# Shaping a nanobody against a P-II family nitrogen regulator

The starting design is a nanobody modelled against a largely helical face of a P-II family nitrogen regulator from an Omnitrophica bacterium.

Target sequence: MELLIIILNREDYLQKILSLLVEAGVKGATIINSEGLGHFLAYEVPIFAGLRHLIGERKGANRTILAVIEEEVFSKFKELLHEEEIDFTQSQTGIIVTIPIKEVIKHKP

Starting nanobody: EVQLVESGGGLVQPGGSLRLSCVGSGRGFESYSVGWYRQAPGQEPEFLARIFVLGFTSYADSVKGRFTISRDLAKSTVYLQMDYLKPEDTAVYYCNARNSALGLDAWGQGTQVTVSS

Predicted complex (target, then binder):
């Protein structure tokens, strides 16, 4: 069992990423409105307003997606991302992280 | 397992329209994402469009604005509406149904589309 964390800077990818998670077999996910440090500095701190040239014009904050998943689901999700040409190594896309879970307590259906 | 049958191909004049159908049989067709691909002789297969389980659609840049994918779950059918057809659209068109959670992937036999001046 792993905790999947997706920090997503490309709002236009959100619906496709959620669809790919469902297709990979994710059973639930939480979507959080969030803001990256670079965005905060560029738009909220005047001395860093020059960072807007590096970040470009972006609407609002980013998104963070959390899901508790099996390793098999993450492997399938990665394959689907590749097939759909979503590349998190590209600038301004985001980060995908997985963390091993020691213990999970949830409703058991 | 899901079995797919494409139909609606044929001969059409440049600028014309066709609607392709991909009919799925078998249990759980609604849990598959469905995509359209085409292949001309001597060419690599080309992705055209996909409709995902949640209804989101994705298109290749080469067909955006001309092709529209849609779904009728009551009929277990996915459509590809092709408008403003060009000779370069001539190919065999295939539908693909995919459910990665179950490790399932099905292809139809294909339908020929010929755009002839």
């Amino acid at each position: 069992m792993e905790l999947l964390i997706i920090i997503l800077n490309r709002e236009d990818y959100l619906q496709k990423i959620l669809s790919l998670l469902v297709e990979a077999g994710v059973k639930g996910a939480t979507i959080i409105n969030s803001e990256g440090l670079g965005h905060f500095l560029a738009y909220e701190v005047p001395i860093f307003a020059g960072l807007r040239h590096l970040i470009g014009e972006r609407k609002g904050a980013n998104r963070t997606i959390l899901a508790v998943i099996e390793e098999e689901v993450f492997s399938k999700f990665k394959e689907l991302l590749h097939e759909e040409e979503i590349d998190f190594t590209q600038s301004q896309t985001g980060i995908i992280v997985t963390i091993p879970i020691k213990e999970v307590i949830k409703h058991k259906p | 397992e899901v079995q797919l049958v494409e139909s609606g191909g044929g001969l059409v004049q440049p600028g014309g329209s066709l609607r392709l159908s991909c009919v799925g049989s078998g249990r759980g067709f609604e849990s598959y994402s469905v995509g359209w691909y085409r292949q001309a002789p001597g060419q690599e297969p080309e992705f055209l469009a996909r409709i995902f389980v949640l209804g989101f659609t994705s298109y290749a840049d080469s067909v955006k604005g001309r092709f529209t994918i849609s779904r009728d779950l009551a009929k277990s059918t996915v459509y590809l509406q092709m408008d403003y057809l060009k000779p370069e659209d001539t190919a065999v068109y295939y539908c693909n149904a995919r459910n990665s959670a179950l490790g399932l992937d099905a292809w139809g036999q294909g339908t020929q589309v010929t755009v002839s001046s």

Numbering is sequential along each chain, not by an antibody scheme, and residues belong to the nanobody unless marked as the target's. Every structure, and every verdict on whether binding rises, falls or holds, is computed rather than measured.

In CDR2, F52 lies against target K16, S19, L20 and E84, with L54 and F56 along the same face and S58 hydrogen-bonded to target K16. S33 in CDR1 hydrogen-bonds to target E23. In CDR3, R98 forms salt bridges with target E23, E83 and E84, while S100 and A101 make backbone hydrogen bonds to target K76.

## 1. F52→W + A101→Y

Problem: What happens with larger aromatic side chains in both CDR2 and CDR3?

Solution: F52→W + A101→Y is inferior to the start by the score and is set aside. F52 rests on the target's helices and A101 bonds backbone to backbone with target E23, but the variant cannot be placed reliably. Crowding at either position is a possible cause.

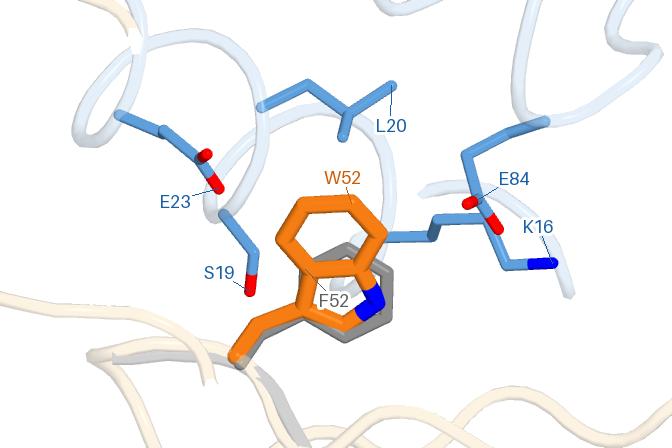
F52→W beside target K16, L20, E23 and E84, with the old side chain gray, the new one orange and target residues blue. Dashes in these pictures mark polar contacts in a single prediction; the description keeps to bonds found in a majority of the models.

## 2. F52→R

Problem: How does a positive charge compare with this CDR2 ring?

Solution: F52→R is expected to help and becomes the running best. Arginine keeps contact with target L20 and E84 and forms salt bridges with target E23, E83 and E84. Elsewhere, L54 leaves target V22, S58 loses its bond to target K16, and R98 its bridge to target E23. Matching the acidic cluster apparently outweighs these losses.

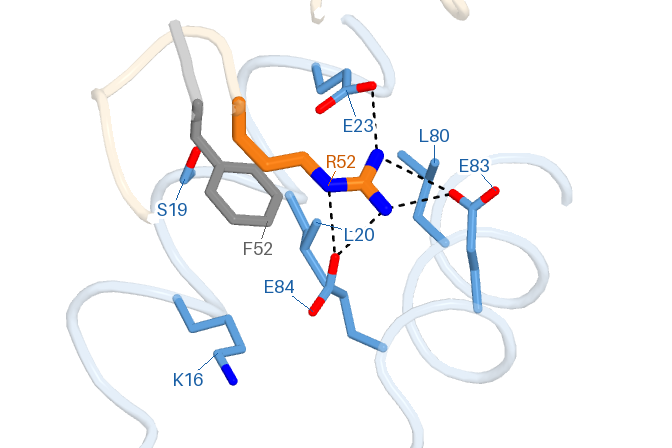
F52→R with target L20, E23, E83 and E84.

## 3. S33→Q + F56→R

Problem: What about a longer polar residue in CDR1 and another arginine in CDR2?

Solution: By the score, S33→Q + F56→R is far inferior, so the running best stands. S33's hydrogen bond to target E23 and F56's packing against target K16, S19 and E84 give way to an uncertain arrangement. Glutamine may be too long, or target K16 may repel the arginine.

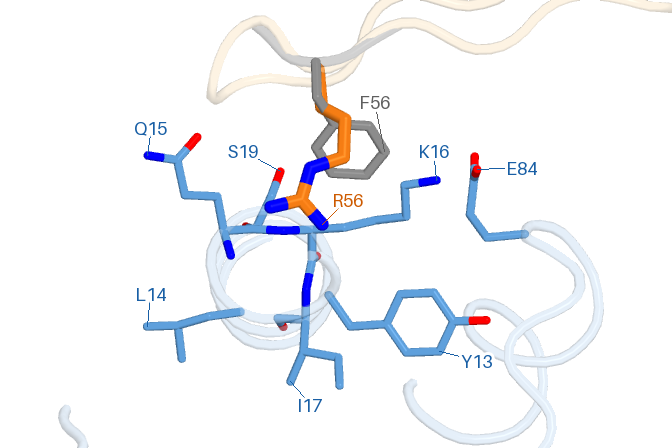
F56→R, overlaid on the earlier pose, near target Q15, K16, S19 and E84.

## 4. L54→F + G103→D

Problem: What follows from a ring in CDR2 and an acid in CDR3?

Solution: L54→F + G103→D is superior by the score, and both substitutions carry forward. L54 touches only target S19, whereas phenylalanine also reaches target V22. G103 has no steady partner, whereas aspartate pairs with the positive charge of target K76. Either gain could be responsible.

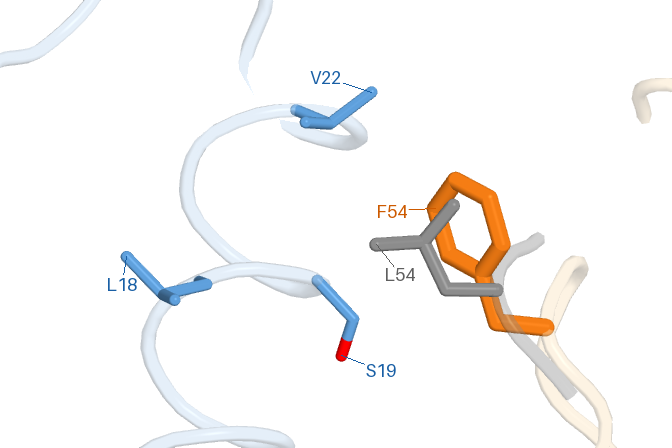
L54→F beside target L18, S19 and V22.

## 5. R98→Y + D103→F

Problem: How do aromatics fare in place of two CDR3 charges?

Solution: R98→Y + D103→F is expected to hurt greatly and is dropped. R98 pairs with target E83 and D103 with target K76. Neutral rings cannot make those salt bridges, which may be why no dependable binding mode emerges.

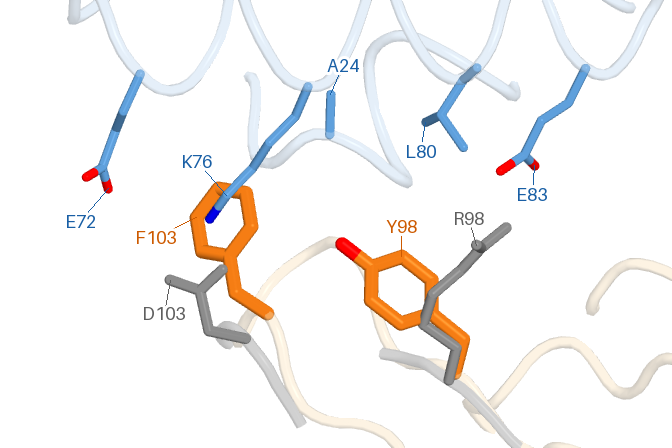
R98→Y + D103→F, overlaid on the earlier pose, with target K76, L80 and E83.

## 6. R52→G + F54→I

Problem: What does trimming two CDR2 side chains do?

Solution: R52→G + F54→I is far inferior by the score and is not kept. Glycine removes the side chain that bridges the target's glutamates, and isoleucine replaces the ring on target S19 and V22. The variant's placement is uncertain; lost charge, lost packing or a looser loop could each contribute.

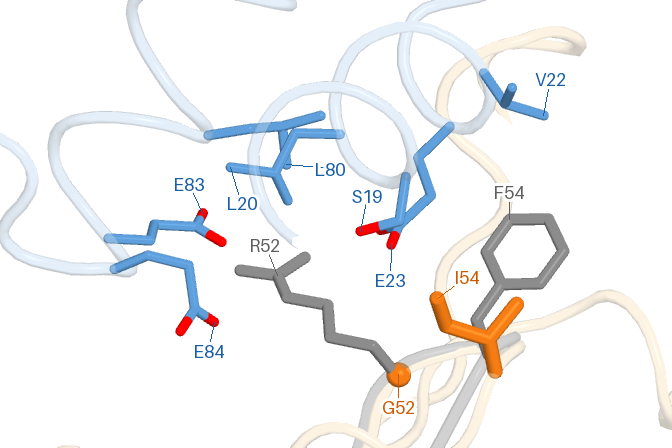
R52→G + F54→I, overlaid on the earlier pose, with target V22, E23, E83 and E84.

## 7. R52→F

Problem: What if position 52 alone returns to its original residue?

Solution: R52→F is expected to hurt greatly, so arginine stays. Without its bridges to target E23, E83 and E84, the nanobody has no convincing placement, suggesting that the running best depends on them. The contacts do not explain why the starting design can dock with phenylalanine here.

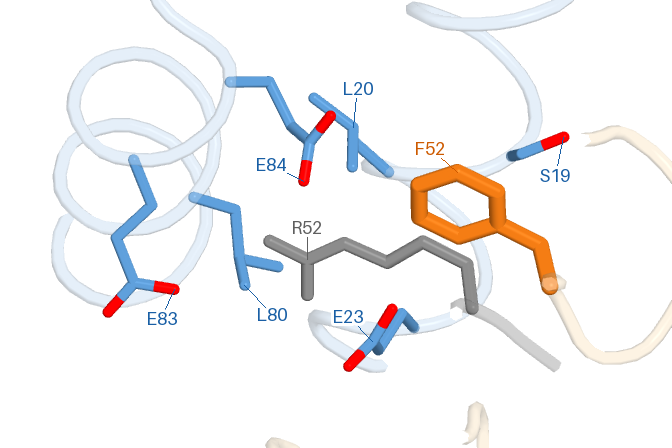
R52→F with target L20, E23, E83 and E84.

## 8. V34→M + S100→V

Problem: What comes of methionine in CDR1 and valine in CDR3?

Solution: Superior by the score, V34→M + S100→V becomes the running best. V100 retains serine's backbone hydrogen bond to target K76 and adds packing against target E23, K76 and L80, plausibly covering their nonpolar carbons. Position 34 has no steady target contact before or after, though an indirect contribution remains possible.

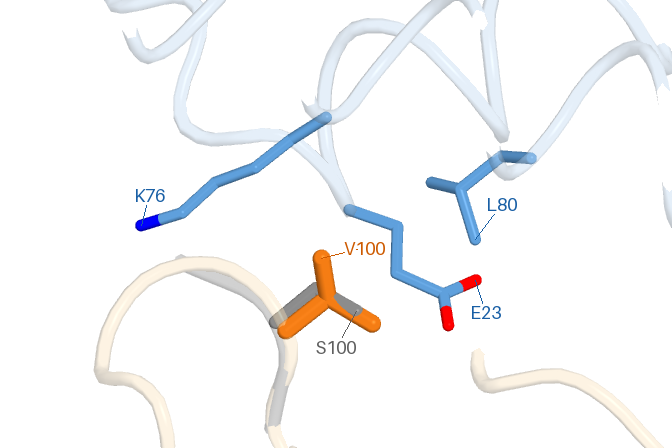
S100→V among target E23, K76 and L80.

## 9. S58→N

Problem: How does an amide compare with a hydroxyl in CDR2?

Solution: S58→N is about level by the score, and serine stays. Both residues hydrogen-bond to target E84, so either small polar side chain seems to serve.

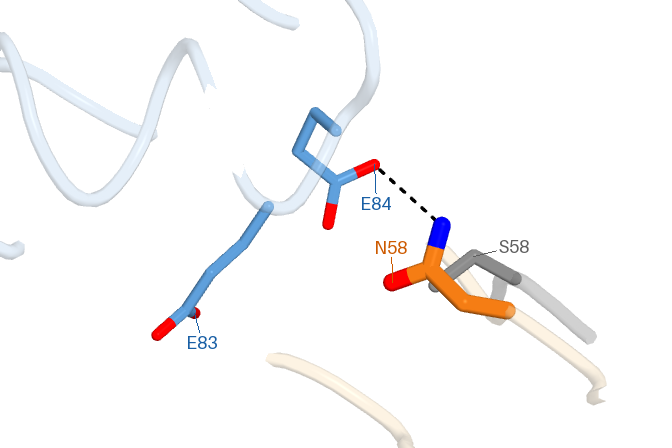
S58→N beside target E83 and E84.

## 10. A101→P + D103→G

Problem: What if CDR3 is stiffened at one position and loosened at another?

Solution: A101→P + D103→G is expected to hurt considerably and is discarded. Proline touches target E23 and G25 and keeps the backbone bond to target K76, but loses alanine's backbone bond to target E23, probably because it lacks an amide hydrogen. Glycine gives up the salt bridge to target K76, and V100 slips off target L80. The two substitutions' effects cannot be separated.

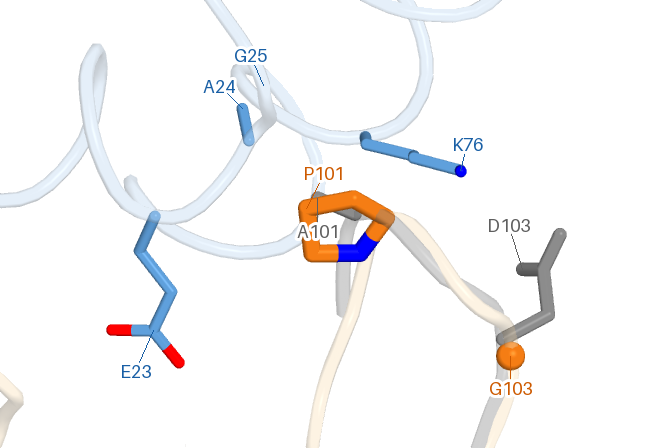
A101→P + D103→G with target E23, G25 and K76.

## 11. R52→K + F54→I

Problem: How does CDR2 fare with a different base and a different hydrophobe?

Solution: R52→K + F54→I is far inferior by the score, leaving the running best unchanged. Lysine bridges target E23 and E84 but misses target E83 and L20, perhaps because its single ammonium group spans less than arginine's broad tip. Isoleucine keeps target S19 but loses target V22, and S33 no longer bonds to target E23.

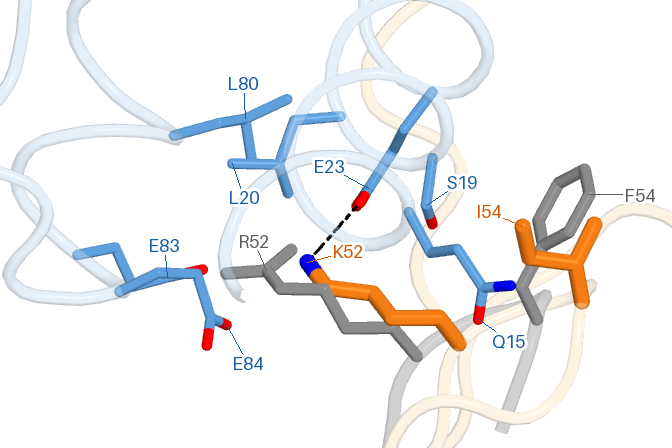
R52→K + F54→I with target S19, L20, E23, E83 and E84.

## 12. R52→Y + V100→S

Problem: What do hydroxyl-bearing residues bring to CDR2 and CDR3?

Solution: R52→Y + V100→S is expected to hurt greatly, and neither substitution is kept. Tyrosine lacks the charge that pairs with the target's glutamates, and serine offers less than valine to pack against target L80. Both explanations are tentative, since the modelled complex is unreliable.

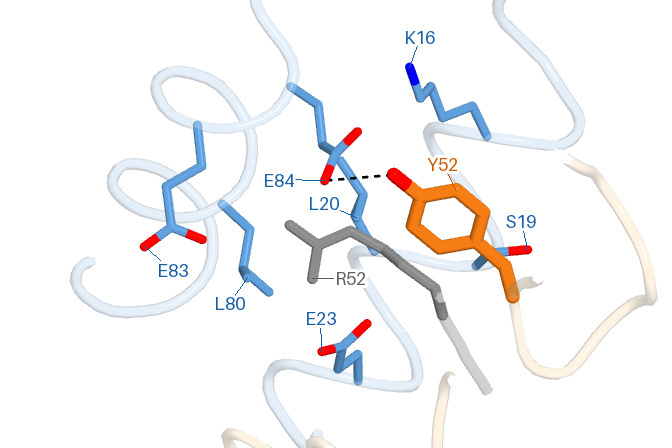
R52→Y with target L20, E23, E83 and E84.

## 13. R52→K + F56→Q

Problem: What happens when lysine is paired with glutamine in CDR2?

Solution: Far inferior by the score, R52→K + F56→Q is set aside. It alters both the arginine in the target's acidic cluster and the ring on target Q15, K16 and S19, and no trustworthy arrangement results. F54 is intact this time, so a shortfall of lysine would fit both lysine variants, though neither isolates it.

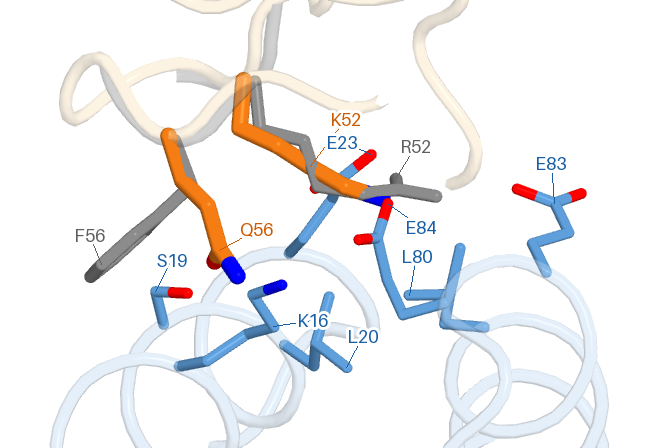
R52→K + F56→Q, overlaid on the earlier pose, with target K16, S19, E23 and E84.

## 14. A101→E

Problem: What does another acid do in CDR3?

Solution: A101→E is expected to hurt, so alanine stays. Glutamate preserves the backbone bonds to target E23 and K76, and adds contact with target G25 and a salt bridge to target K27. These contacts do not explain the result; the cost of placing an acid near target E23 is one guess.

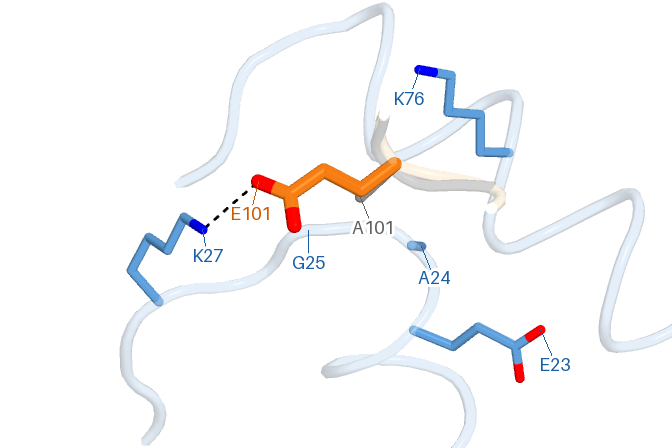
A101→E near target E23, G25, K27 and K76.

## 15. S58→Y + D103→W

Problem: How do large aromatics compare with small polar residues in CDR2 and CDR3?

Solution: By the score, S58→Y + D103→W is far inferior, and the running best holds. S58 bonds to target E84 and D103 to target K76, but where their replacements sit is unclear. Added bulk or the missing negative charge may be responsible.

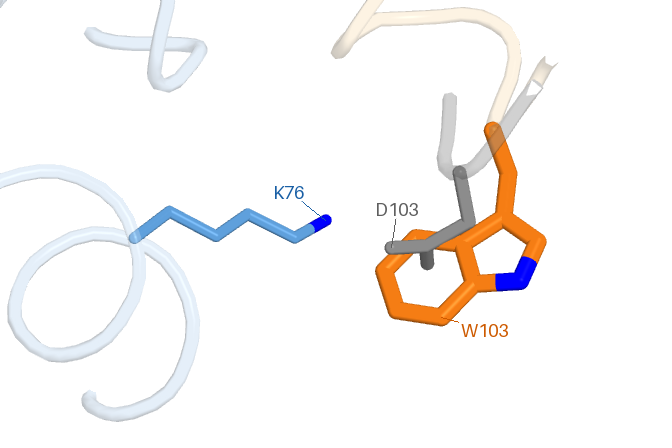
D103→W, overlaid on the earlier pose, beside target K76.

## 16. F56→Q + V100→Q

Problem: What if glutamine replaces a hydrophobe in both CDR2 and CDR3?

Solution: F56→Q + V100→Q is inferior by the score and is not adopted. Q56 keeps target K16 but loses target Q15 and S19. Q100 retains target K76 and L80, trading packing on target E23 for a hydrogen bond to target E79. V53 gains contact with target E23 and F54 with target L18, while S33 loses its bond to target E23. The gains apparently do not repay the losses.

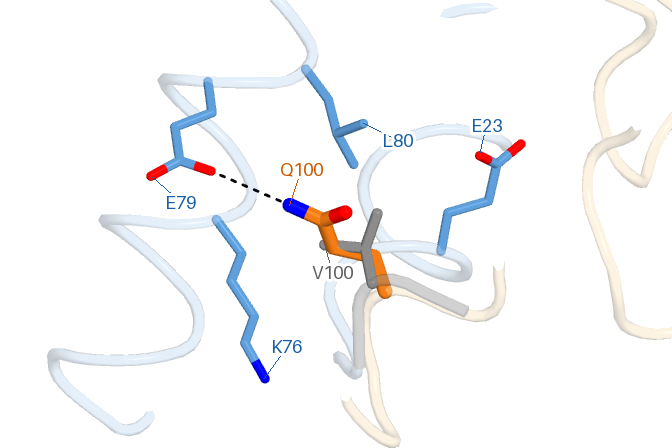
V100→Q with target E23, K76, E79 and L80.

## What this target wants

The overall best is variant 8, carrying V34→M + F52→R + L54→F + S100→V + G103→D. It is far superior to the start by the score, and its interface is predicted with moderate confidence.

Final nanobody: EVQLVESGGGLVQPGGSLRLSCVGSGRGFESYSMGWYRQAPGQEPEFLARIRVFGFTSYADSVKGRFTISRDLAKSTVYLQMDYLKPEDTAVYYCNARNVALDLDAWGQGTQVTVSS

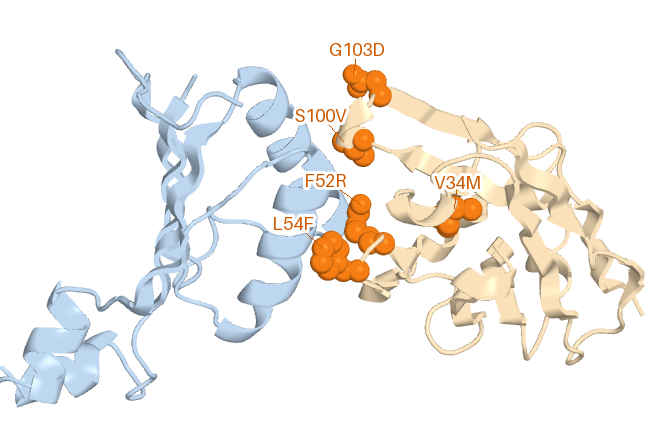
The final complex, with the target pale blue, the nanobody pale orange and side chains that differ from the start as orange spheres.

The predictions most clearly favor arginine at 52, facing target E23, E83 and E84, with R50 and R98 also pairing with target E83. Around that center they favor nonpolar packing: F54 on target S19 and V22, F56 along target Q15, K16 and S19, and V100 against target L80. An acid at 103 complements target K76. The evidence for positions 54, 56, 100 and 103 comes only from paired substitutions.

Small residues complete the modelled interface: serine at 33 and alanine at 101 bond to target E23, and serine or asparagine at 58 bonds to target E84. The predictions disfavor variants that replace R52, even with lysine, remove the CDR3 salt bridges, put polar residues at 56 or 100, or enlarge A101, even when doing so adds a salt bridge.